Q: The target is the bacterial HTH-type transcriptional repressor FabR: FYRHFAELDELGLALVDEGGVALRQLMRQARKRIARNGSAISTSVDTFMEYLGNNSNLFRLMLRESTGVSKPFRTAIKAEIDHFVTELAADLARIADEENRPLSDSKLVADAMVTLVFNQGAEALDATPPEKEALKDKLKTELRMILVGSRTIARHKR

The starting minibinder is: MSDDEILFVIFYYISYMLFPAFLFLAPGGGSPEEARRRARRFSREFRKELREELKELRKERKR

A model of the two together, with the target as the first chain:
């Protein structure tokens, strides 16, 4: 086995442990801000960008091709990501149905939003502060358009 | 429709997605099967926490 693979495993575990604590704290803060201020899109995007800034090494490793990672390992990672997108889609469909406002194609909604957020997150890592603000505004608009579009299509389905 | 819950869930999942990939980068003594079992356990705990946070969001929105 490669030495680099073993060293990467150790680094990855440390980042997962540290990032998990930070994530839970940030998500609790986001929940409280949403409850007080009511701007869920703005709060969610701002909180996620803060999370990326605090965990940029982990995010860079995830978003960029890793040298030395074997094909079976890459396949396993992809399978776990696909599993989470499927779980996300199921939760979105359930929440939308509970509110009597179904989404059209919750799997496509989940795929589209995950893709947009990861892509914008990658751009934000290398962005200047003004560029980062523009990326946040763009992302907020795109996410709104996807939600409104999905709900509109579902409502007018024949 | 409340966008609050949908967006909170979306960003909770997106942020969490970073960790399953790195559980396969975890200790060099473990097999892929052991890494997968750890990832599944972590995912179950994550979903429990998400459900609790979503309940709290709903409660706090009632004022």
């Amino acid at each position: 086995f490669y030495r680099h693979f073993a060293e990467l495993d150790e680094l990855g575990l440390a980042l997962v442990d540290e990032g998990g604590v930070a994530l839970r704290q940030l998500m609790r803060q986001a929940r409280k801000r949403i409850a007080r201020n009511g701007s869920a899109i703005s709060t969610s995007v701002d909180t996620f960008m803060e999370y990326l800034g605090n965990n940029s090494n982990l995010f860079r490793l995830m978003l960029r091709e890793s040298t030395g990672v074997s094909k079976p390992f890459r396949t396993a990672i992809k399978a776990e990501i696909d599993h989470f997108v499927t779980e996300l889609a199921a939760d979105l469909a359930r929440i939308a149905d509970e509110e009597n406002r179904p989404l059209s194609d919750s799997k496509l909604v989940a795929d589209a939003m995950v893709t947009l957020v990861f892509n914008q997150g990658a751009e934000a890592l290398d962005a200047t502060p003004p560029e980062k603000e523009a990326l946040k505004d763009k992302l907020k608009t795109e996410l709104r358009m996807i939600l409104v579009g999905s709900r509109t299509i579902a409502r007018h389905k024949r | 429709m409340s966008d609050d819950e949908i967006l909170f869930v979306i960003f909770y999942y997106i942020s969490y997605m970073l960790f399953p990939a790195f559980l396969f980068l975890a200790p060099g003594g473990g097999s892929p099967e052991e890494a997968r079992r750890r990832a599944r356990r972590f995912s179950r705990e994550f979903r429990k926490e998400l459900r609790e946070e979503l309940k709290e969001l709903r409660k706090e929105r009632k004022r």

A: All structures and binding outcomes here are computed predictions, not measurements.

Q: Binder Glu49, in helix 2, forms a salt bridge with target Arg24. Does Glu49Ser strengthen binding over the starting design, our reference?

A: No, predicted binding gets weaker. Serine still touches Arg24 but cannot pair with its charge, which probably explains the loss.

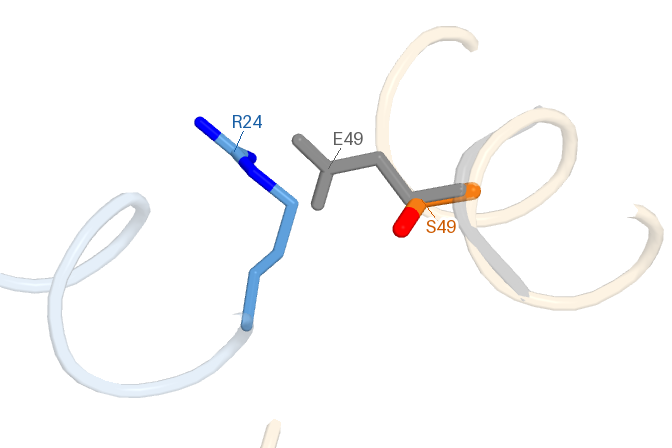
Glu49Ser beside target Arg24, with the old side chain gray, the new one orange and target residues blue. Here and below, any dashes link polar atoms that lie close in one sampled model; the text follows the consensus of the predictions, so the two can differ.

Q: In helix 1, binder Met17 lies against target Phe84, Val85, Val114 and Phe118, and Pro27 against target Leu13. Binder Glu53 pairs with target Arg28 and Arg31. Does Met17Phe + Pro27Asp + Glu53Arg bind more poorly, as my colleague thinks?

A: Yes, far more poorly in the prediction, which yields no reliable pose. A rigid ring may crowd the methionine's site, and arginine may repel the target's arginines, but neither effect is isolated.

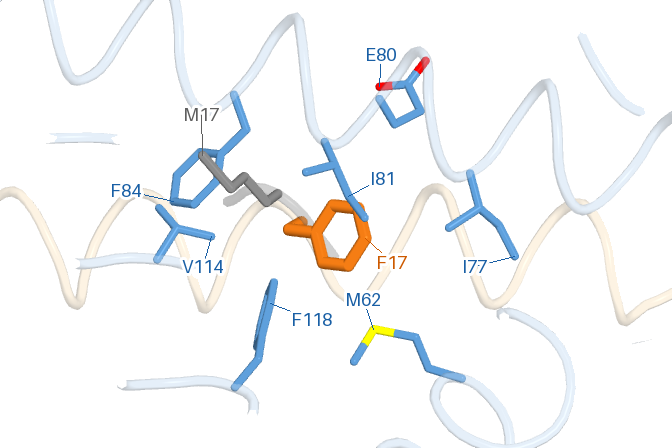
Met17Phe among target Met62, Ile81, Phe84, Val114 and Phe118.

Q: Binder Phe11 sits among target Ser44, Val45, Phe48, Val117 and Leu143. Tyr12 touches target Met27, and Phe24 target Phe73, Ala76 and Glu80. Is Phe11Lys + Tyr12Gln + Phe24Trp + Glu53Ser a stronger or weaker candidate?

A: Much weaker, the prediction suggests, and its placement is uncertain. Putting a charge in Phe11's hydrophobic pocket is one plausible cause.

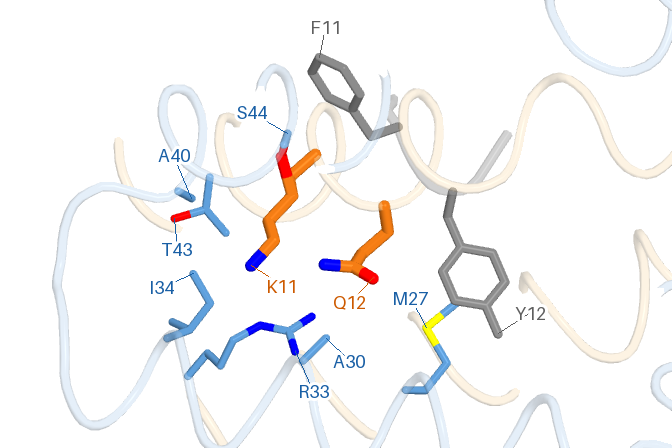
Phe11Lys and Tyr12Gln near target Met27, Ile34, Ala40 and Ser44.

Q: Does Pro27Asn alone, replacing the binder proline that rests on target Leu13, tighten the hold?

A: Yes, predicted binding strengthens, and this becomes the reference. The asparagine only grazes target Asp9, so contacts do not explain the gain.

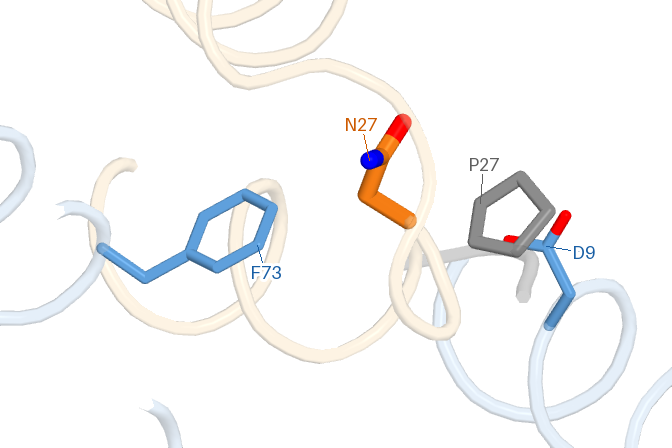
Pro27Asn near target Asp9 and Phe73, with the old binder laid onto the new pose.

Q: Binder Pro32, in helix 2, has no lasting target contact. Is my colleague right that Pro32Leu binds more poorly?

A: No, it is predicted to bind more strongly, and it carries forward. Leucine reaches target Phe73, probably helping by covering that aromatic surface.

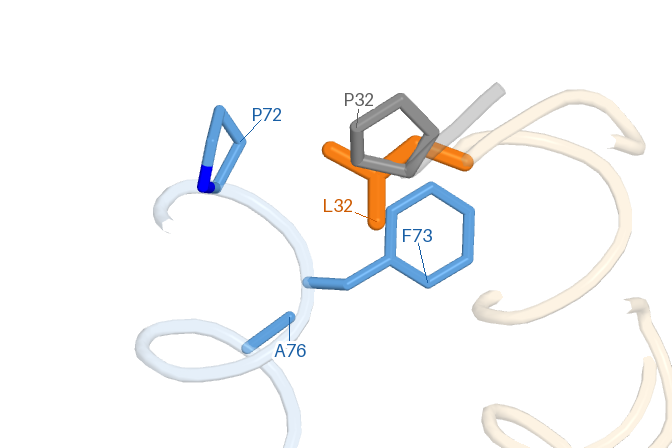
Pro32Leu beside target Pro72, Phe73 and Ala76.

Q: Binder Phe11 fills its pocket, Ile14 meets target Phe48, Val114 and Val117, and Arg36 makes no consistent contact. Would Phe11Ser + Ile14Met + Arg36Trp be stronger or weaker?

A: Far weaker as modelled, without a dependable pose. Serine probably leaves the pocket empty, though the other changes may contribute.

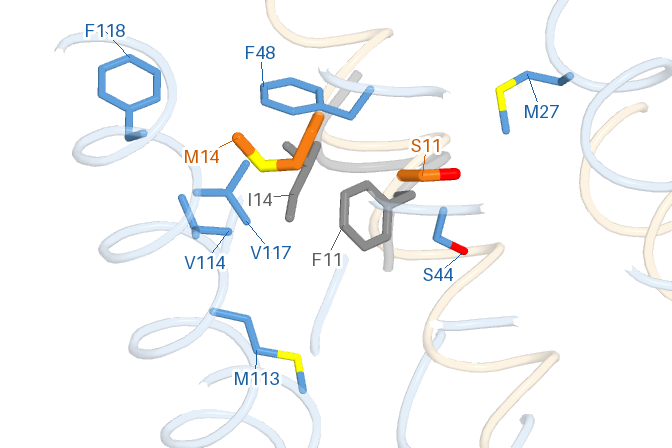
Phe11Ser and Ile14Met near target Ser44, Phe48, Val114 and Val117.

Q: Binder Leu7 contacts target Ala40, Ile41 and Leu147. Met1 just brushes target Arg101, and Ser43 target Glu80 and Phe84. Does Met1Ser + Leu7Phe + Ser43Arg strengthen binding?

A: Yes, in the prediction, and all three are kept. Phe7 additionally reaches target Leu143, while Arg43 forms a salt bridge with target Glu80 and lies along His83 and Phe84. Ser1 makes no stable contact. Fuller packing and the new charge pair could both help.

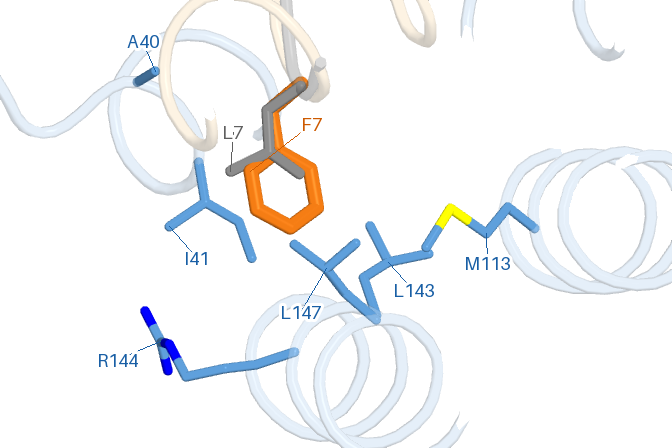
Leu7Phe among target Ala40, Ile41, Leu143 and Leu147.

Q: Binder Asp4 now hydrogen-bonds to target Ala40's backbone, Arg38 touches target Leu13, and Glu53 pairs with target Arg31. Does Asp4Leu + Arg38Glu + Glu53Ile bind more poorly, as my colleague suspects?

A: Yes, predicted binding falls sharply. Leu4 touches target Ile34 and Ile53 target Arg24, but the hydrogen bond and salt bridge are gone. Glu38 also approaches target Asp9, a like charge. All three changes plausibly hurt.

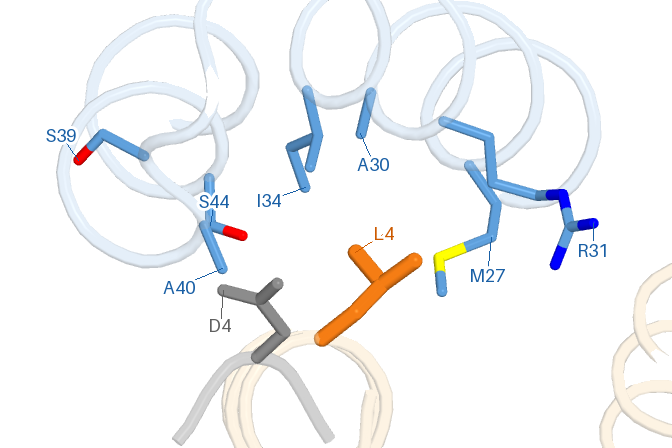
Asp4Leu near target Ile34, Ser39 and Ala40.

Q: Binder Ile14 contacts target Phe48, Val114, Val117 and Phe118. Ser15 and Tyr16 touch target Leu23, and the loop's Gly28 skims target Asp9. Is Ile14Val + Ser15Met + Tyr16Ala + Gly28Ala stronger or weaker?

A: Stronger, by prediction, so it becomes the reference. Val14 keeps the same partners, and both alanines make only faint contact. Met15 spreads across target Leu23, Met27, Phe48 and Tyr51, with a backbone hydrogen bond to Tyr51. Filling this hydrophobic patch is a likely benefit, though not tested alone.

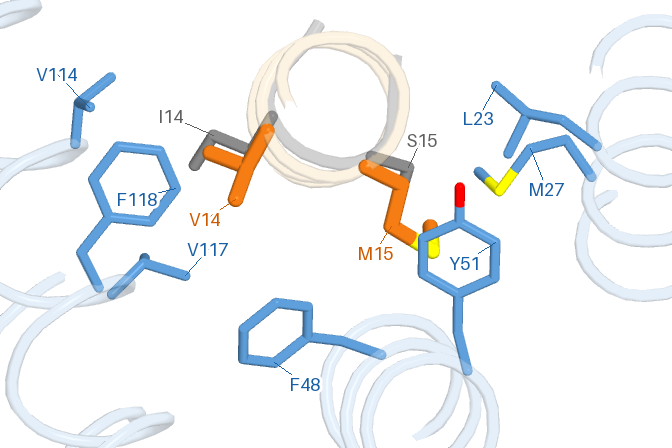
Ser15Met and Ile14Val among target Leu23, Met27, Phe48, Tyr51 and Val117.

Q: Binder Tyr13 lies on target Phe84, Glu87 and Leu88 and hydrogen-bonds to Asp91. Pro20 meets target Glu80 and Phe84, Phe22 target Gly12, Val16 and Leu58, and Ser1 hardly touches the target. Does Ser1Arg + Tyr13Asn + Pro20His + Phe22Leu improve binding?

A: No, predicted binding weakens. Arg1 finds no partner, His20 keeps proline's, and Leu22 touches target Leu58 and Met62. Asn13 retains only Leu88, so losing tyrosine's broad packing and hydrogen bond may be the cost.

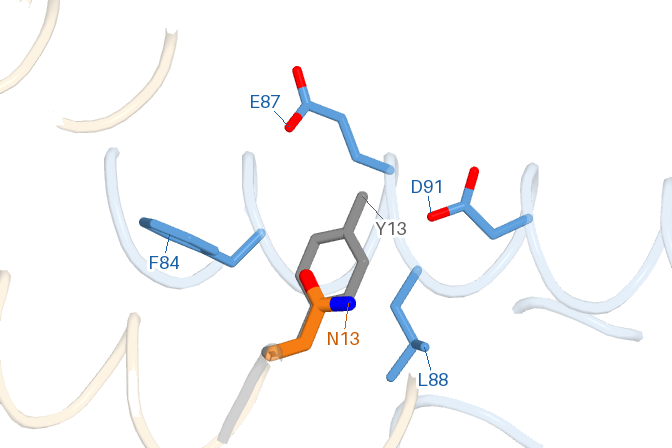
Tyr13Asn beside target Phe84, Glu87, Leu88 and Asp91.

Q: Binder Asp4 touches target Ala40, Ala16 grazes target Leu23, Leu18 nestles against target Tyr51, Phe59 and Met62, and Glu52 pairs with target Arg24. My colleague expects Asp4Gln + Ala16Asp + Leu18Tyr + Glu52Ile to bind more poorly. Does it?

A: Yes, the prediction agrees, despite Gln4's hydrogen bonds to the target backbone. Tyr18 shifts toward target Ile81 and Phe118, Asp16 puts a charge against Leu23, and Ile52 loses the salt bridge. Polar groups in hydrophobic surroundings may be part of the problem.

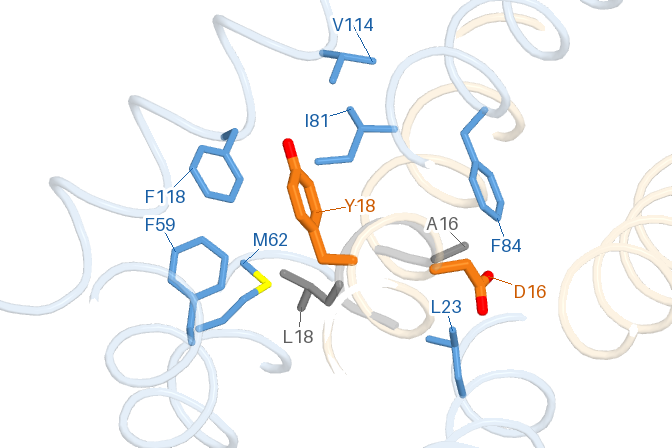
Leu18Tyr and Ala16Asp near target Leu23, Phe59, Met62, Ile81 and Phe118.

Q: Binder Phe7 contacts target Ile41 and Leu143, Pro20 target Glu80 and Phe84, and Leu25 target Leu61 and Val69. Arg58 pairs with target Glu98. Would Phe7Trp + Pro20Tyr + Leu25Ser + Arg58Tyr be stronger or weaker?

A: Neither; it looks equivalent in the prediction, and the reference stays. Trp7 extends to target Met113, Arg144 and Leu147, and Tyr20 to target Ile77, while Ser25 and Tyr58 lose contact. Gains and losses may cancel.

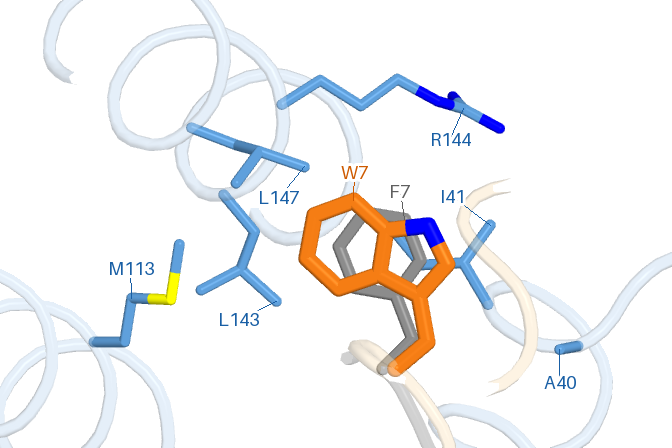
Phe7Trp among target Ile41, Met113, Leu143, Arg144 and Leu147.

Q: Binder Phe11 occupies its pocket, Ala21 touches target Met62, Leu32 covers target Phe73, and Arg47 pairs with target Glu87. Does Phe11Gly + Ala21Glu + Leu32Gly + Arg47Leu strengthen the hold?

A: No, modelled binding gets weaker. Both glycines lose contact, Leu47 cannot form the salt bridge, and Glu21 brings a charge against target Leu61 and Met62. Each could contribute.

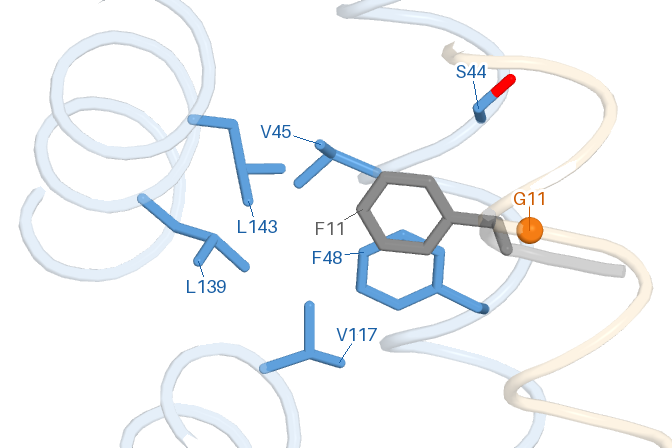
Phe11Gly facing target Ser44, Val45, Phe48, Val117 and Leu143.

Q: Binder Phe7 rests on target Ile41 and Leu143, Tyr12 on target Leu23 and Met27, and Ala26 on target Leu13. Glu53 pairs with target Arg24, Arg28 and Arg31. Does Phe7Asn + Tyr12Met + Ala26Ile + Glu53Arg bind more poorly, as my colleague believes?

A: Yes, it is predicted to. Ile26 adds target Val16, but Asn7 keeps only Ile41 and Met12 only Met27. Arg53 sits close to Arg28 and Arg31, probably turning attraction into repulsion.

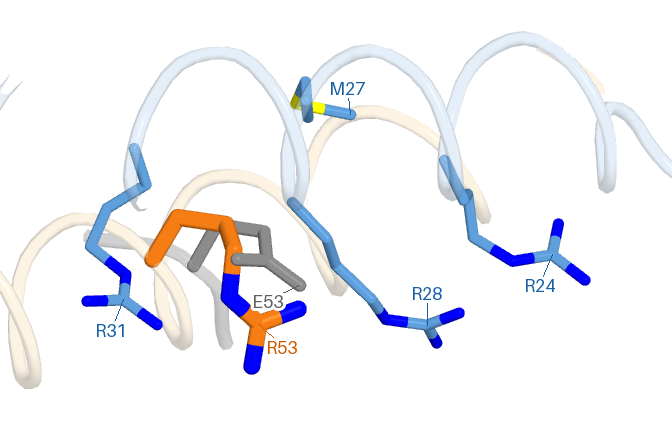
Glu53Arg near target Arg24, Met27, Arg28 and Arg31.

Q: Binder Pro20 touches target Glu80 and Phe84, Phe46 also touches Phe84, and the loop's Ser31 has no regular partner. Is Pro20Val + Ser31Asp + Phe46Tyr a stronger or weaker candidate?

A: Stronger, the prediction indicates, making it the reference. Val20 keeps the same partners, Asp31 skims target Phe73, and Tyr46 moves onto target Leu23 and Arg24. That new packing may help, as may removing a proline from helix 1; the effects cannot be separated.

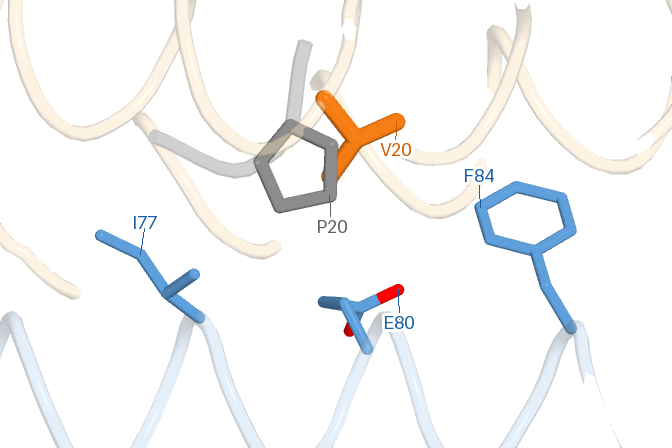
Pro20Val beside target Ile77, Glu80 and Phe84.

Q: Binder Phe11 remains in its pocket, Glu49 pairs with target Arg24 and Arg28, Glu53 pairs with target Arg31, and Glu56 lies against Arg31. Does Phe11Ser + Glu49Tyr + Glu53Ala + Glu56Trp strengthen binding?

A: No, predicted binding is much weaker. Tyr49 hydrogen-bonds to Arg24, Ala53 touches target Met27, and Trp56 covers target Arg31, Ile34 and Ala35. These apparently cannot offset the lost salt bridges and a pocket that Ser11 scarcely reaches.

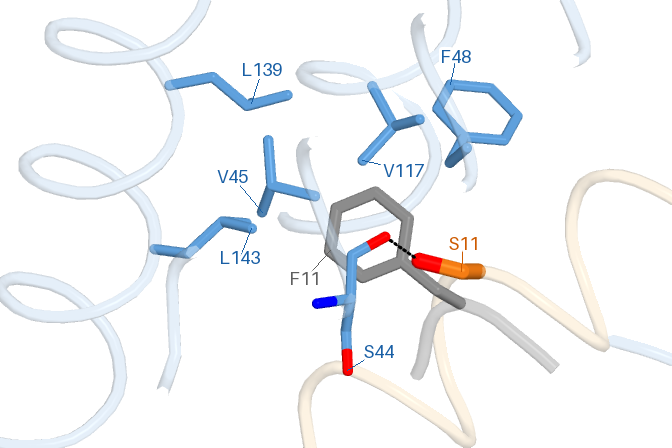
Phe11Ser facing target Ser44, Val45, Phe48, Val117 and Leu143.

Q: Binder Val9, in helix 1, rests on target Ile95. Is my colleague right that Val9Ala binds more poorly?

A: No, predicted binding is comparable, and the reference is unchanged. Alanine only brushes target Leu88, Leu92 and Ile95, suggesting that valine's contact adds little.

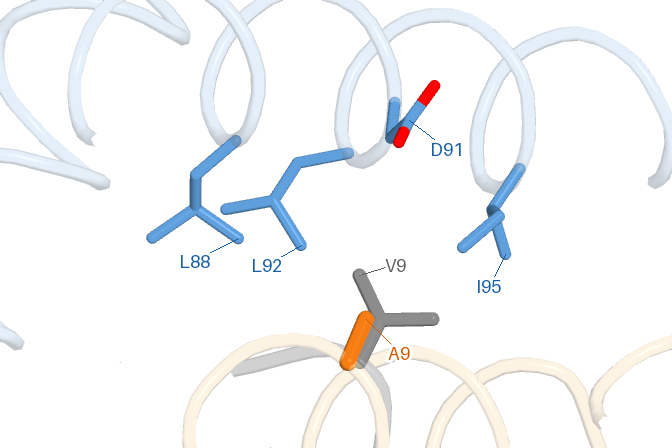
Val9Ala near target Leu88, Leu92 and Ile95.

Q: Binder Ile10 contacts target Leu92 and Met113, Phe19 lies over target Val16, Gly19, Gly20 and Leu23, and Gly30 grazes target Phe73. Would Ile10Thr + Phe19Asn + Gly30Ser be stronger or weaker?

A: Neither; the prediction is about level, so it is not kept. Thr10 touches target Leu88 and Met113, and Ser30 still grazes Phe73. Asn19 hydrogen-bonds to target Tyr51 and the backbone of target Asp17, perhaps compensating for the lost ring.

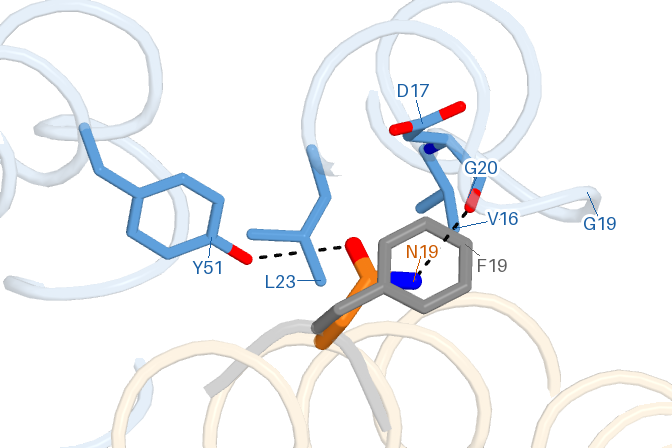
Phe19Asn near target Val16, Asp17, Leu23 and Tyr51.

Q: Which design is best overall?

A: The variant that adds Pro20Val + Ser31Asp + Phe46Tyr to the earlier retained changes. It has a confidently modelled interface and is predicted to bind far better than the start: SSDDEIFFVIFYYVMAMLFVAFLFLANAGGDLEEARRRARRFRREYRKELREELKELRKERKR

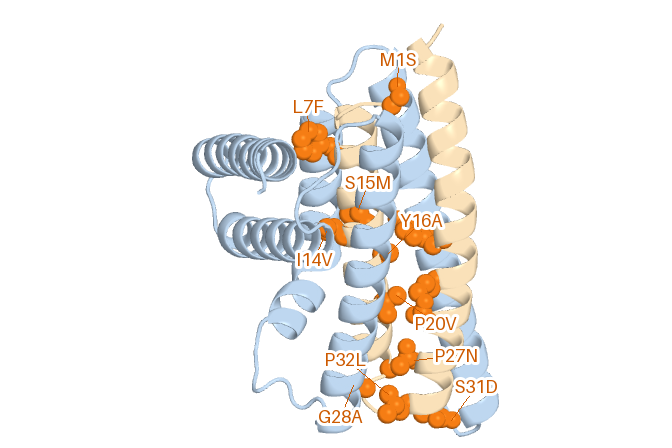
The final complex, with the target pale blue, the binder pale orange and side chains that differ from the start as orange spheres.

Q: What does this target want from a binder?

A: The predictions favor a hydrophobic face along helix 1. Binder Phe11 fills the pocket by target Phe48 and Val117, and every variant replacing it fares worse, though always with other changes. They also favor an aromatic at binder position 7 near target Leu143, Met15, Met17 and Leu18 against nonpolar surfaces, and Tyr13 reaching target Asp91. Changed singly, binder position 32 prefers leucine, against target Phe73, and position 27 prefers asparagine to proline.

On helix 2, they favor complementary charges: binder Glu49 and Glu53 facing target Arg24, Arg28 and Arg31, and binder Arg43 and Arg47 facing target Glu80 and Glu87. Binder position 9 tolerates alanine, and positions 10 and 19 appear to accept some polarity. The predictions argue against emptying the Phe11 pocket, burying charges in hydrophobic sites, or stripping the glutamates that face the target's arginines.